# Antibody Fv substitutions against a Treponema parvum cation transporter

Target, the cation transporter: MQINYFPGRIRLRDRILRDEDIRQAAMDVAAKLGRIRSVSYNERTGSVLLEYDAKSVDMEKISSLFPLAAKLNAKASFYTENKKGEIIALIAKIGRKIDGWANDCGKS

Starting Fv, numbered sequentially along each chain: VH: EVQLVQSGAEVKKPGSSVKVSCKASGYNFTVFHLHWVRQAPGQGLEWIGYINPYNGKTKYAQKFQGRVTLTSDKSTSTAYMELSSLRSEDTAVYYCARFTFYIRSFSVWGQGTTVTVSS VL: DIQMTQSPSSLSASVGDRVTITCRASEHVSSYVSWYQQKPGKVPKLLIYNAKFLGEGVPSRFSGSGSGTDFTLTISSLQPEDVATYYCQHSVNNKITFGQGTRLEIK

Predicted structure:
């Protein structure tokens, strides 16, 4: 899975994002990172582009997700249909880590 | 600030139709699925179906297949539920709710719309 | 179709009691079981997701457990504000099934 970060913008590209359930789980977690202005999906490339309100995005906190994102990327590279549950579970783990940021307000 | 605000109470005659609206605010409307759930007086929660506002895809509970239509309007961030051939058993509070897929749960609910079907 | 059966249908307990509500699936299911609290006149509130994780702002006296066919919601020390009807919910193949509910009252 390719994950490209730009000011106010995240692009996710992988063939597994053609699966509606995996794509929806990823978008639900991405919505926790900031206020989304627009979303677009390209079925041919398996690419999701998320555009945020730039003021709503904390790039330092997003970088703390890189270890889990790398694990997700490794699983996506060897994806088979029976691994769908594992992929969604990793996405959920990222979501719970983001939820933990609210609990660490002013202390990290 | 995430809110789902539903249209007002409806009183309907048997055999007619009702259309309930659900206006979303505080988030991008196309990112999440919206579900409809009803609750008859003194009864439990009953799932009706969902819509994906991004592409308009729907799924309905078998009990409602053929009588329910879910639609959405991206430009107004509003979802609609239309239920036809109403009967007294359709008297209920109807909720819209936003589904969070990675937890497979509803964390945001509309305030509910009372639909009363009587002669 | 999978059925979710709650027990008991209603119960009455004292403040400070440990309360247990169960939800049984008609066949083996994944851990995608959630619990909701609905107070009289209010909308449902998510308490537990994925069998065991607390929802946003849910007090730590609530906990969930279970796998397969049997799932449990526990209130470790019942408080007066916990008077409500509790629902379990399962999701599979983009379909939602609710349990019939458990009404909880204070003695």
């Amino acid at each position: 899975m390719q994950i490209n970060y730009f000011p106010g913008r995240i692009r996710l590209r992988d063939r597994i994002l053609r699966d509606e359930d995996i794509r929806q789980a990823a978008m639900d977690v991405a919505a926790k990172l900031g206020r989304i202005r627009s979303v677009s999906y390209n079925e041919r490339t398996g690419s999701v582009l998320l555009e945020y309100d730039a003021k709503s995005v904390d790039m330092e906190k997003i970088s703390s997700l890189f270890p889990l994102a790398a694990k997700l990327n490794a699983k996506a590279s060897f994806y088979t249909e029976n691994k769908k549950g594992e992929i969604i579970a990793l996405i959920a783990k990222i979501g719970r880590k983001i939820d933990g940021w609210a609990n660490d307000c002013g202390k990290s | 600030e995430v809110q789902l605000v539903q249209s007002g109470a409806e009183v309907k005659k048997p055999g007619s139709s009702v259309k309930v609206s659900c206006k979303a605010s505080g988030y991008n409307f196309t990112v999440f699925h919206l579900h409809w759930v009803r609750q008859a007086p003194g009864q439990g929660l009953e799932w009706i179906g969902y819509i994906n506002p991004y592409n308009g895809k729907t799924k309905y509970a078998q009990k409602f297949q053929g009588r329910v239509t879910l639609t959405s309007d991206k430009s107004t961030s509003t979802a609609y539920m239309e239920l036809s051939s109403l009967r007294s058993e359709d008297t209920a509070v109807y909720y819209c709710a936003r589904f969070t897929f990675y937890i497979r749960s509803f964390s945001v609910w509309g305030q509910g719309t009372t639909v009363t079907v009587s002669s | 179709d999978i059925q979710m059966t709650q027990s008991p249908s209603s119960l009455s307990a004292s403040v400070g009691d440990r309360v247990t509500i169960t939800c049984r699936a008609s066949e083996h299911v994944s851990s995608y079981v959630s619990w909701y609290q609905q107070k009289p006149g209010k909308v449902p509130k998510l308490l537990i997701y994925n069998a065991k994780f607390l929802g946003e702002g849910v007090p730590s006296r609530f906990s969930g457990s279970g796998s397969g066919t049997d799932f449990t919601l526990t209130i470790s020390s019942l408080q007066p504000e916990d008077v409500a009807t509790y629902y379990c919910q399962h999701s599979v193949n983009n379909k939602i099934t609710f349990g019939q509910g458990t009404r909880l009252e204070i003695k």

All structures here were modeled, so every effect on binding is a prediction rather than a measurement.

## Variant 1

Heavy-chain R104Y and light-chain N94H replaced residues that grazed target I88 and D21, respectively. The variant scored about level with the starting design, which remained the running best. Y104 rested against I88 and H94 hydrogen-bonded to D21, without evident net benefit.

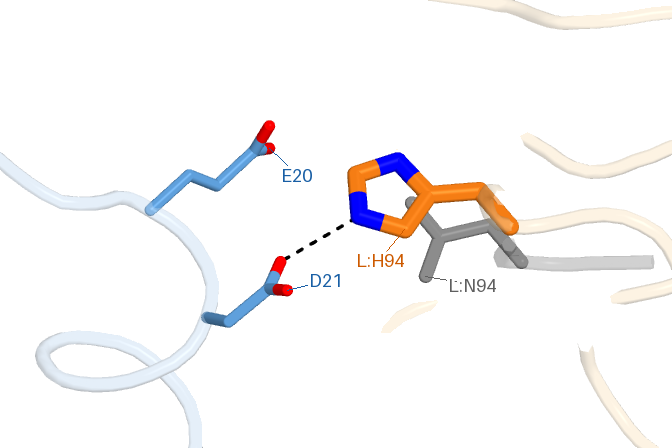
Light-chain N94H near target E20 and D21, with the old side chain gray, the new orange and target residues blue. Each close-up shows one of several predicted models, with close polar atoms joined by dashes; only those that persist from model to model count as bonds in the text.

## Variant 2

Heavy-chain V31L enlarged a CDR-H1 residue touching target Q24, M27 and I36, while light-chain Y49F removed a hydroxyl near target R96. The variant was expected to be a far weaker binder. It could not be placed reliably on the target; leucine may have crowded its site, but either substitution could have been responsible.

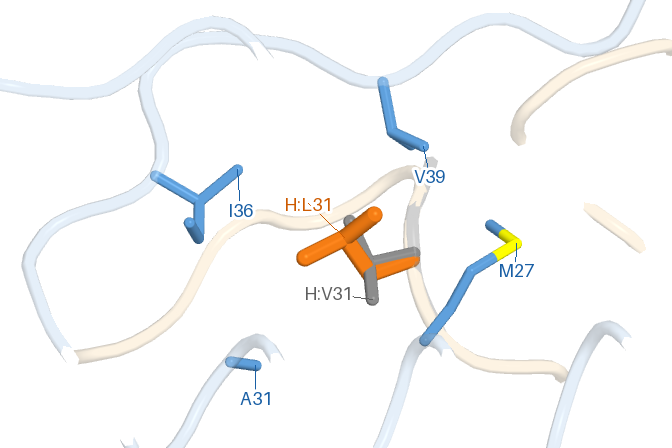
Heavy-chain V31L with target M27, A31, I36 and V39.

## Variant 3

Heavy-chain R104Y and light-chain N94H, at the light contacts with target I88 and D21, were joined by light-chain L54P, which replaced a residue without steady target contact. This combination came out ahead in the prediction and became the running best.

The contacts from variant 1 returned, light-chain H94 and heavy-chain H33 reached target E20, and heavy-chain T100 met target D28. Only the proline distinguished the two variants. It made no steady contact itself, so it may have acted indirectly, by stiffening CDR-L2.

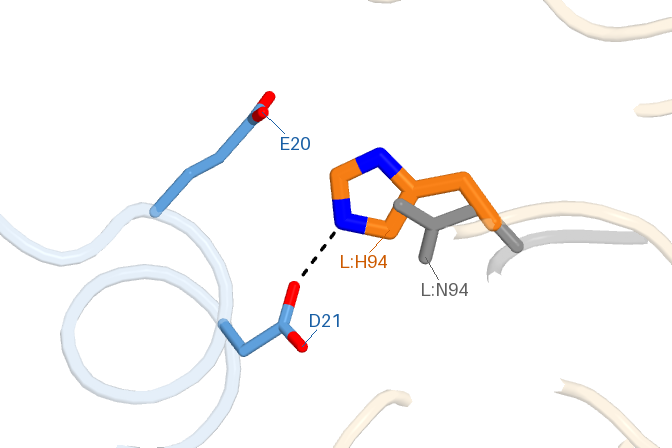
Light-chain N94H beside target E20 and D21.

## Variant 4

Light-chain Y49W and N50Q enlarged two neighbors, the first lying against target R96 and the second brushing A92 and R96. Together they were predicted to destabilize the complex. W49 added contact with A92, Q50 skimmed A89 and A92, and heavy-chain Y104 hydrogen-bonded to target D21, so the contacts did not explain the decline.

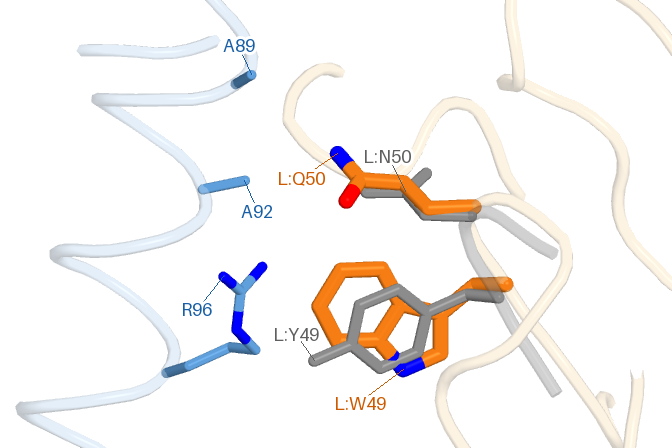
Light-chain Y49W and N50Q with target A89, A92 and R96.

## Variant 5

Heavy-chain F101Y and Y102H were combined with light-chain Y49R. F101 had covered target D21, Q24 and A25, Y102 had spanned target residues including V29, K32 and A92, and Y49 had touched target R96. The variant scored far below the running best. No dependable binding mode emerged, possibly because CDR-H3 became more polar or because R49 repelled R96.

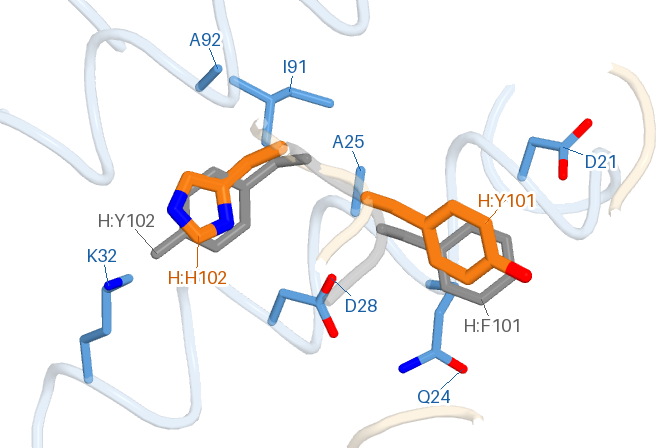
Heavy-chain Y102H and F101Y with target D21, Q24, A25, D28, K32, I91 and A92.

## Variant 6

Heavy-chain F32Y, Y102T and Y104F altered three aromatics: F32 against target D28 and A31, Y102 across two target helices, and Y104 against target I88. The set was expected to hurt binding badly. Y32 and T102 both hydrogen-bonded to D28, and F104 kept I88, but threonine lost target V29, K32 and G95. New hydrogen bonds apparently could not replace a broad ring contact.

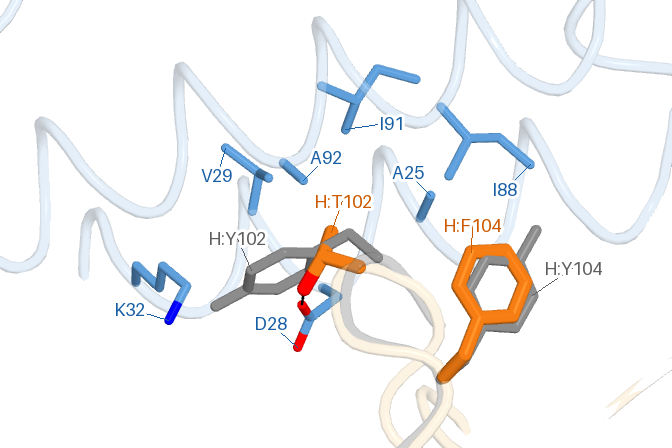
Heavy-chain Y102T and Y104F with target A25, D28, V29, K32, I88, I91 and A92.

## Variant 7

In heavy-chain CDR-H1, F32L removed the ring touching target D28 and A31, and H33Y replaced a histidine hydrogen-bonded to target E20. The pair was expected to help, and the variant became the running best.

L32 made no steady contact, whereas Y33 kept the hydrogen bond and lay against E20 and Q24. Heavy-chain Y27, V31 and N52 gained target A31, V39 and Y41, respectively. The larger ring and a resettled loop may both have contributed.

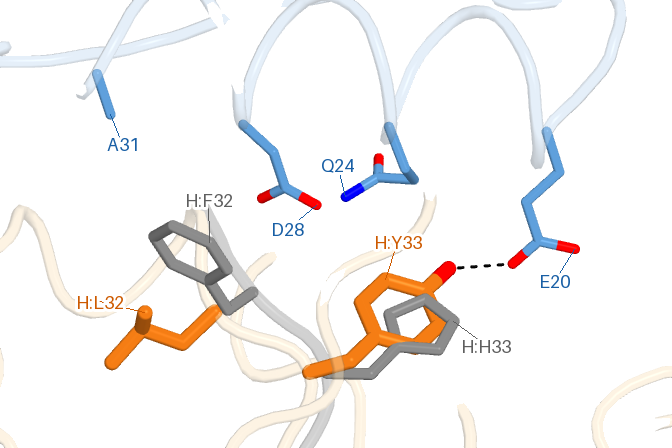
Heavy-chain H33Y and F32L with target E20, Q24, D28 and A31.

## Variant 8

Heavy-chain Y54L and F101L exchanged two rings for leucine. Y54 had lain along target strand residues V39 to Y41, hydrogen-bonding to the Y41 backbone, and F101 had covered target D21, Q24 and A25. The variant came out far behind in the prediction. L54 touched only target M27, L101 lost A25, and both hydrogen bonds to Y41 disappeared. Leucine probably lacked the reach and flat face these sites suited.

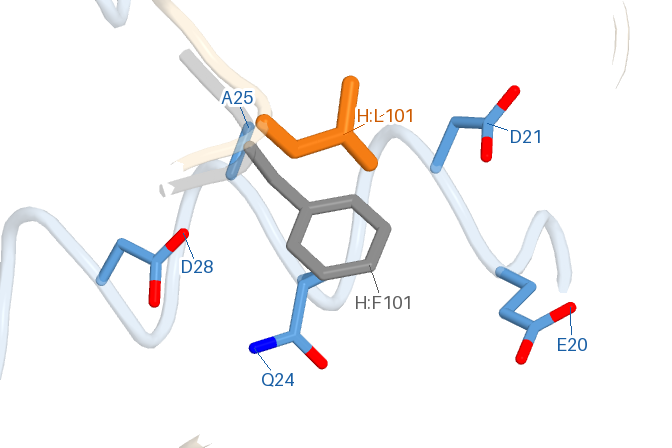
Heavy-chain F101L with target E20, D21, Q24, A25 and D28.

## Variant 9

Heavy-chain K57R and Y102W accompanied light-chain F53Y. K57 had formed a salt bridge with target E20, Y102 had bridged the target helices, and F53 had leaned on target R96. A much weaker binder was expected. Although each substitution was chemically conservative, the complex could not be modeled with confidence; tryptophan may have overfilled its site.

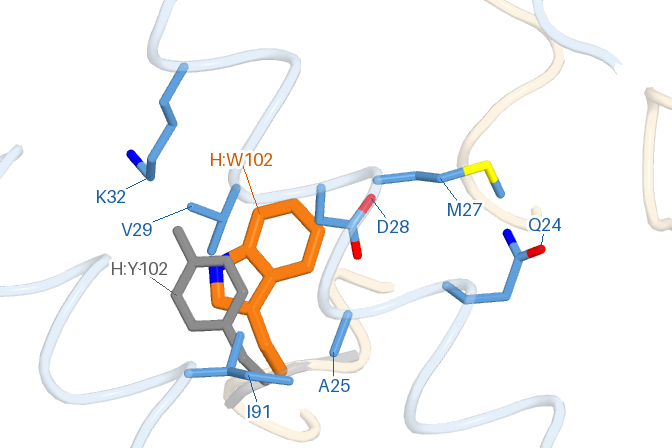
Heavy-chain Y102W, overlaid on the earlier design's pose, with target Q24, A25, M27, D28, V29, K32 and I91.

## Variant 10

Heavy-chain K57H and R98N replaced the salt-bridge partners of target E20 and D28, while heavy-chain F101Y added a hydroxyl to the ring over target D21, Q24 and A25. These changes were predicted to destabilize the complex greatly. Both salt bridges vanished, and heavy-chain Y101 and Y104 lost D21. Removing positive charge opposite an acidic helix was a plausible cause.

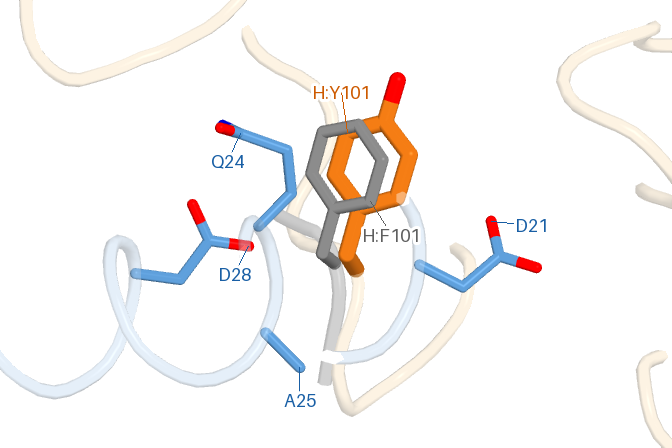
Heavy-chain F101Y with target D21, Q24, A25 and D28.

## Variant 11

Heavy-chain Y102W enlarged the ring between the target helices, and light-chain H94N restored the original residue where histidine had engaged target E20 and D21. The variant scored far below the running best. Its placement was uncertain, as in variant 9, which cast suspicion on the shared tryptophan without isolating it.

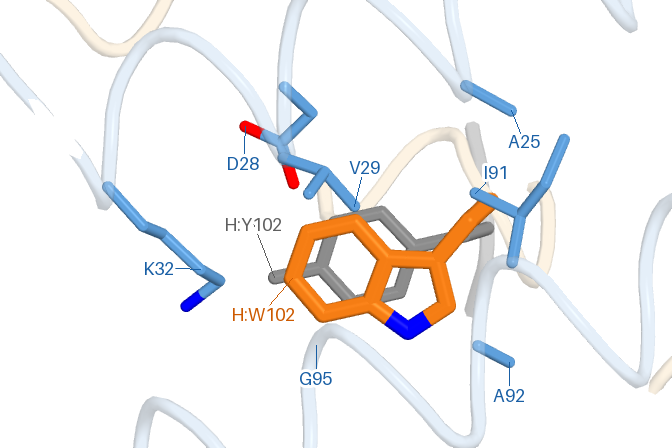
Heavy-chain Y102W with target A25, D28, V29, K32, I91, A92 and G95.

## Variant 12

Heavy-chain Y102S and Y104T, with light-chain Y49L, removed three tyrosines. Y102 had spanned the target helices, Y104 had touched target I88 and hydrogen-bonded to D21, and Y49 had met target R96. This was expected to hurt binding severely. No reliable complex was obtained, probably because the smaller side chains left too little contact surface.

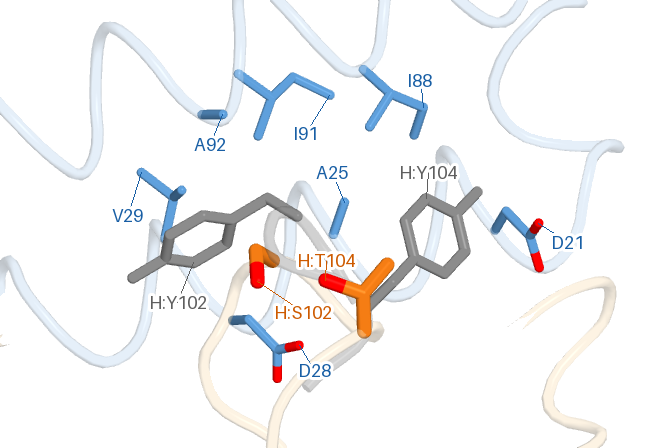
Heavy-chain Y102S and Y104T, overlaid on the earlier design's pose, with target D21, A25, D28, V29, I88, I91 and A92.

## Variant 13

Heavy-chain T100S trimmed a residue against target D28, and light-chain N50T replaced one grazing target A92. Predicted binding was essentially unchanged, and the running best stood. T50 made no steady contact. S100 hydrogen-bonded to D28, while heavy-chain R98 and F101 lost their polar links to it, suggesting that this aspartate could trade partners.

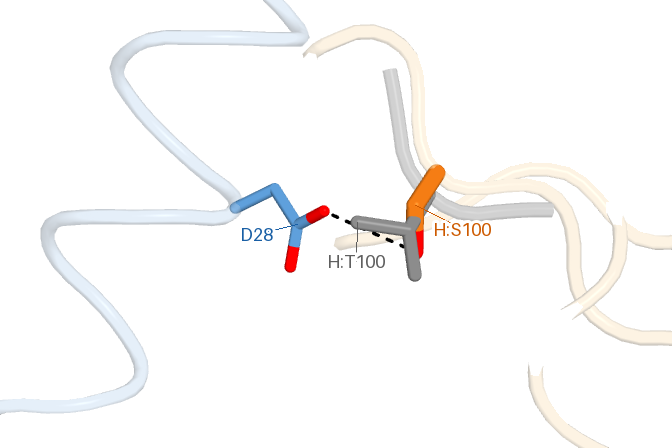
Heavy-chain T100S beside target D28.

## Variant 14

Heavy-chain Y104F removed the hydroxyl from the ring contacting target D21 and I88, and light-chain F53Y added one beside target R96. The variant came out far behind in the prediction. Y53 still touched R96 and F104 kept I88, but the D21 hydrogen bond was gone, as were heavy-chain N52's bond to target Y41 and light-chain Y32's contact with I88. The missing hydroxyl was a likely, though unisolated, cause.

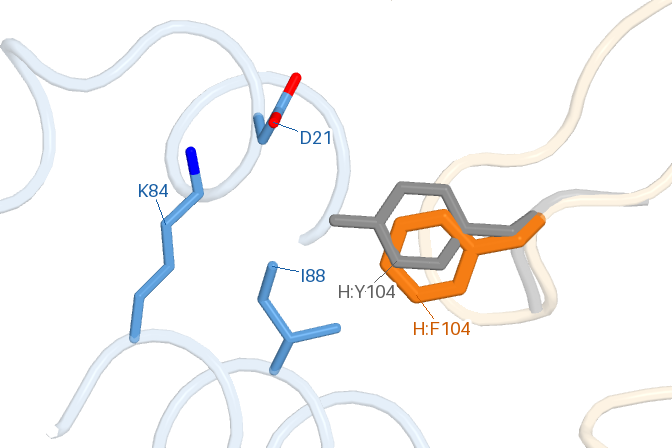
Heavy-chain Y104F with target D21, K84 and I88.

## Variant 15

Heavy-chain N28G and T30S shortened two CDR-H1 residues. N28 had touched target I36 and hydrogen-bonded to the R37 backbone, while T30 had brushed target V39. The variant was expected to be a weaker binder. S30 still grazed V39, but glycine lost the hydrogen bond and most of the I36 contact, probably loosening this edge.

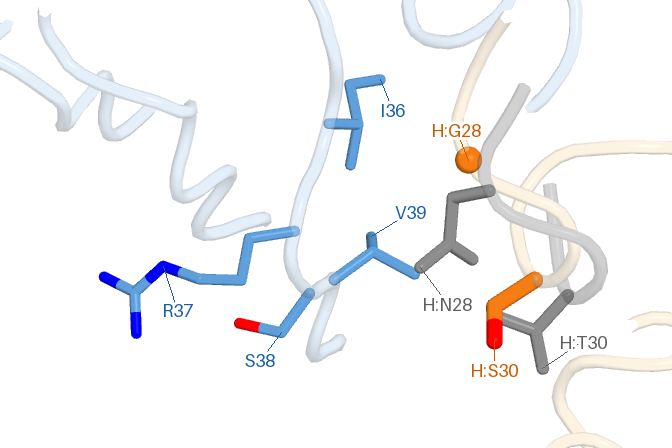
Heavy-chain N28G and T30S with target I36, R37, S38 and V39.

## Variant 16

Heavy-chain Y33K and light-chain Y49D put charges in place of rings, the first against target E20 and Q24, the second against target R96. The variant scored far below the running best. Its binding mode was unresolved, suggesting that charges opposite to E20 and R96 could not make up for the lost aromatic surface.

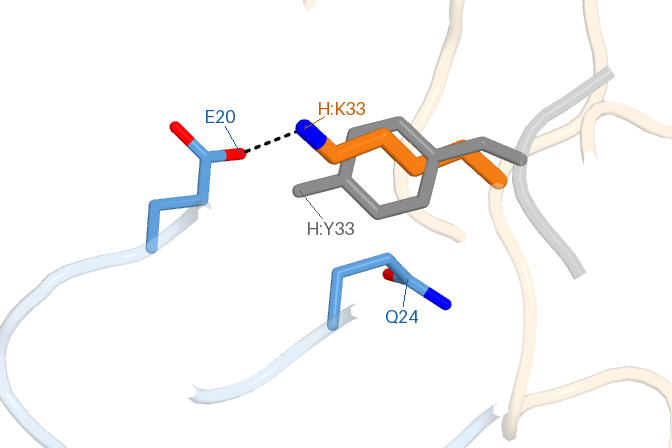
Heavy-chain Y33K with target E20 and Q24.

## Variant 17

Heavy-chain Y27F, Y54L and R98K changed the residues contacting target A31, the V39 to Y41 strand and D28, respectively. The combination was expected to hurt binding. F27 kept A31 and K98 kept the salt bridge, but L54 merely skimmed target M27 and V39. As in variant 8, both hydrogen bonds to Y41 were lost, making leucine the likeliest cause.

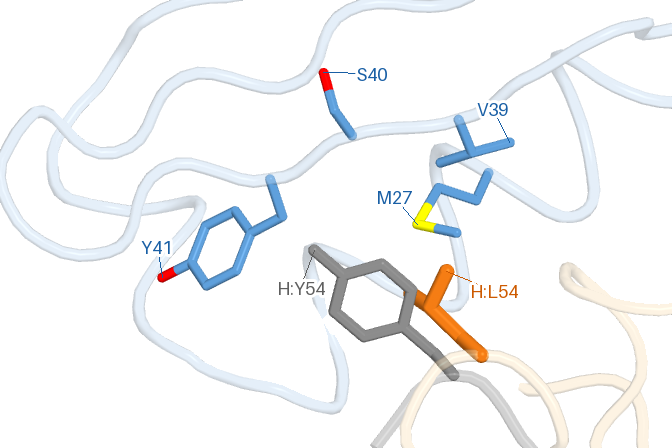
Heavy-chain Y54L with target M27, V39, S40 and Y41.

## The best design and what the predictions favor

Variant 7 was the best overall. It carried heavy-chain F32L, H33Y and R104Y with light-chain L54P and N94H, scored far above the starting design and had a confidently modeled interface.

Final sequence: VH: EVQLVQSGAEVKKPGSSVKVSCKASGYNFTVLYLHWVRQAPGQGLEWIGYINPYNGKTKYAQKFQGRVTLTSDKSTSTAYMELSSLRSEDTAVYYCARFTFYIYSFSVWGQGTTVTVSS VL: DIQMTQSPSSLSASVGDRVTITCRASEHVSSYVSWYQQKPGKVPKLLIYNAKFPGEGVPSRFSGSGSGTDFTLTISSLQPEDVATYYCQHSVNHKITFGQGTRLEIK

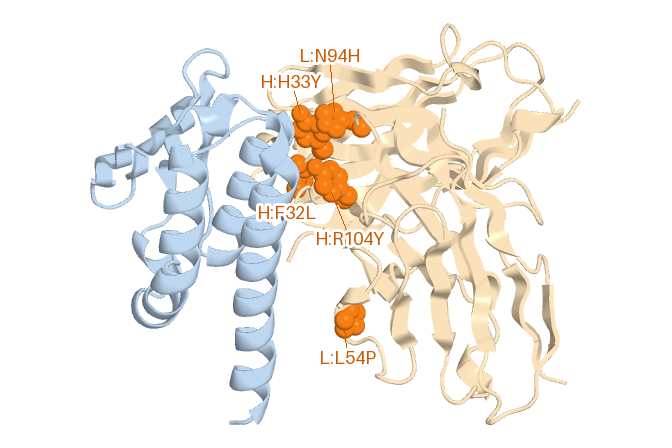
The whole final complex, with the target pale blue, the binder pale orange and side chains differing from the start as orange spheres.

Because substitutions came in groups, most preferences for single positions were inferences. The predictions favored an aromatic core in heavy-chain CDR-H3: F101 over target D21, Q24 and A25, Y102 between the helices bearing V29 and A92, and Y104 touching I88 while hydrogen-bonding to D21.

Along the target's acidic helix, they favored heavy-chain Y33 and positively charged K57 at E20, heavy-chain R98 or another polar partner at D28, and light-chain H94 at D21. The target's exposed backbone suited hydrogen-bonding side chains, heavy-chain N28 at R37 and Y54 at Y41. Target R96 suited the light-chain rings Y49 and F53, supported by the non-contacting proline at light-chain 54.

The predictions argued against resizing heavy-chain Y102, replacing heavy-chain F101, Y54 or light-chain Y49, dropping the hydroxyl of heavy-chain Y104, removing both salt bridges, or trading contacting rings for small or charged side chains.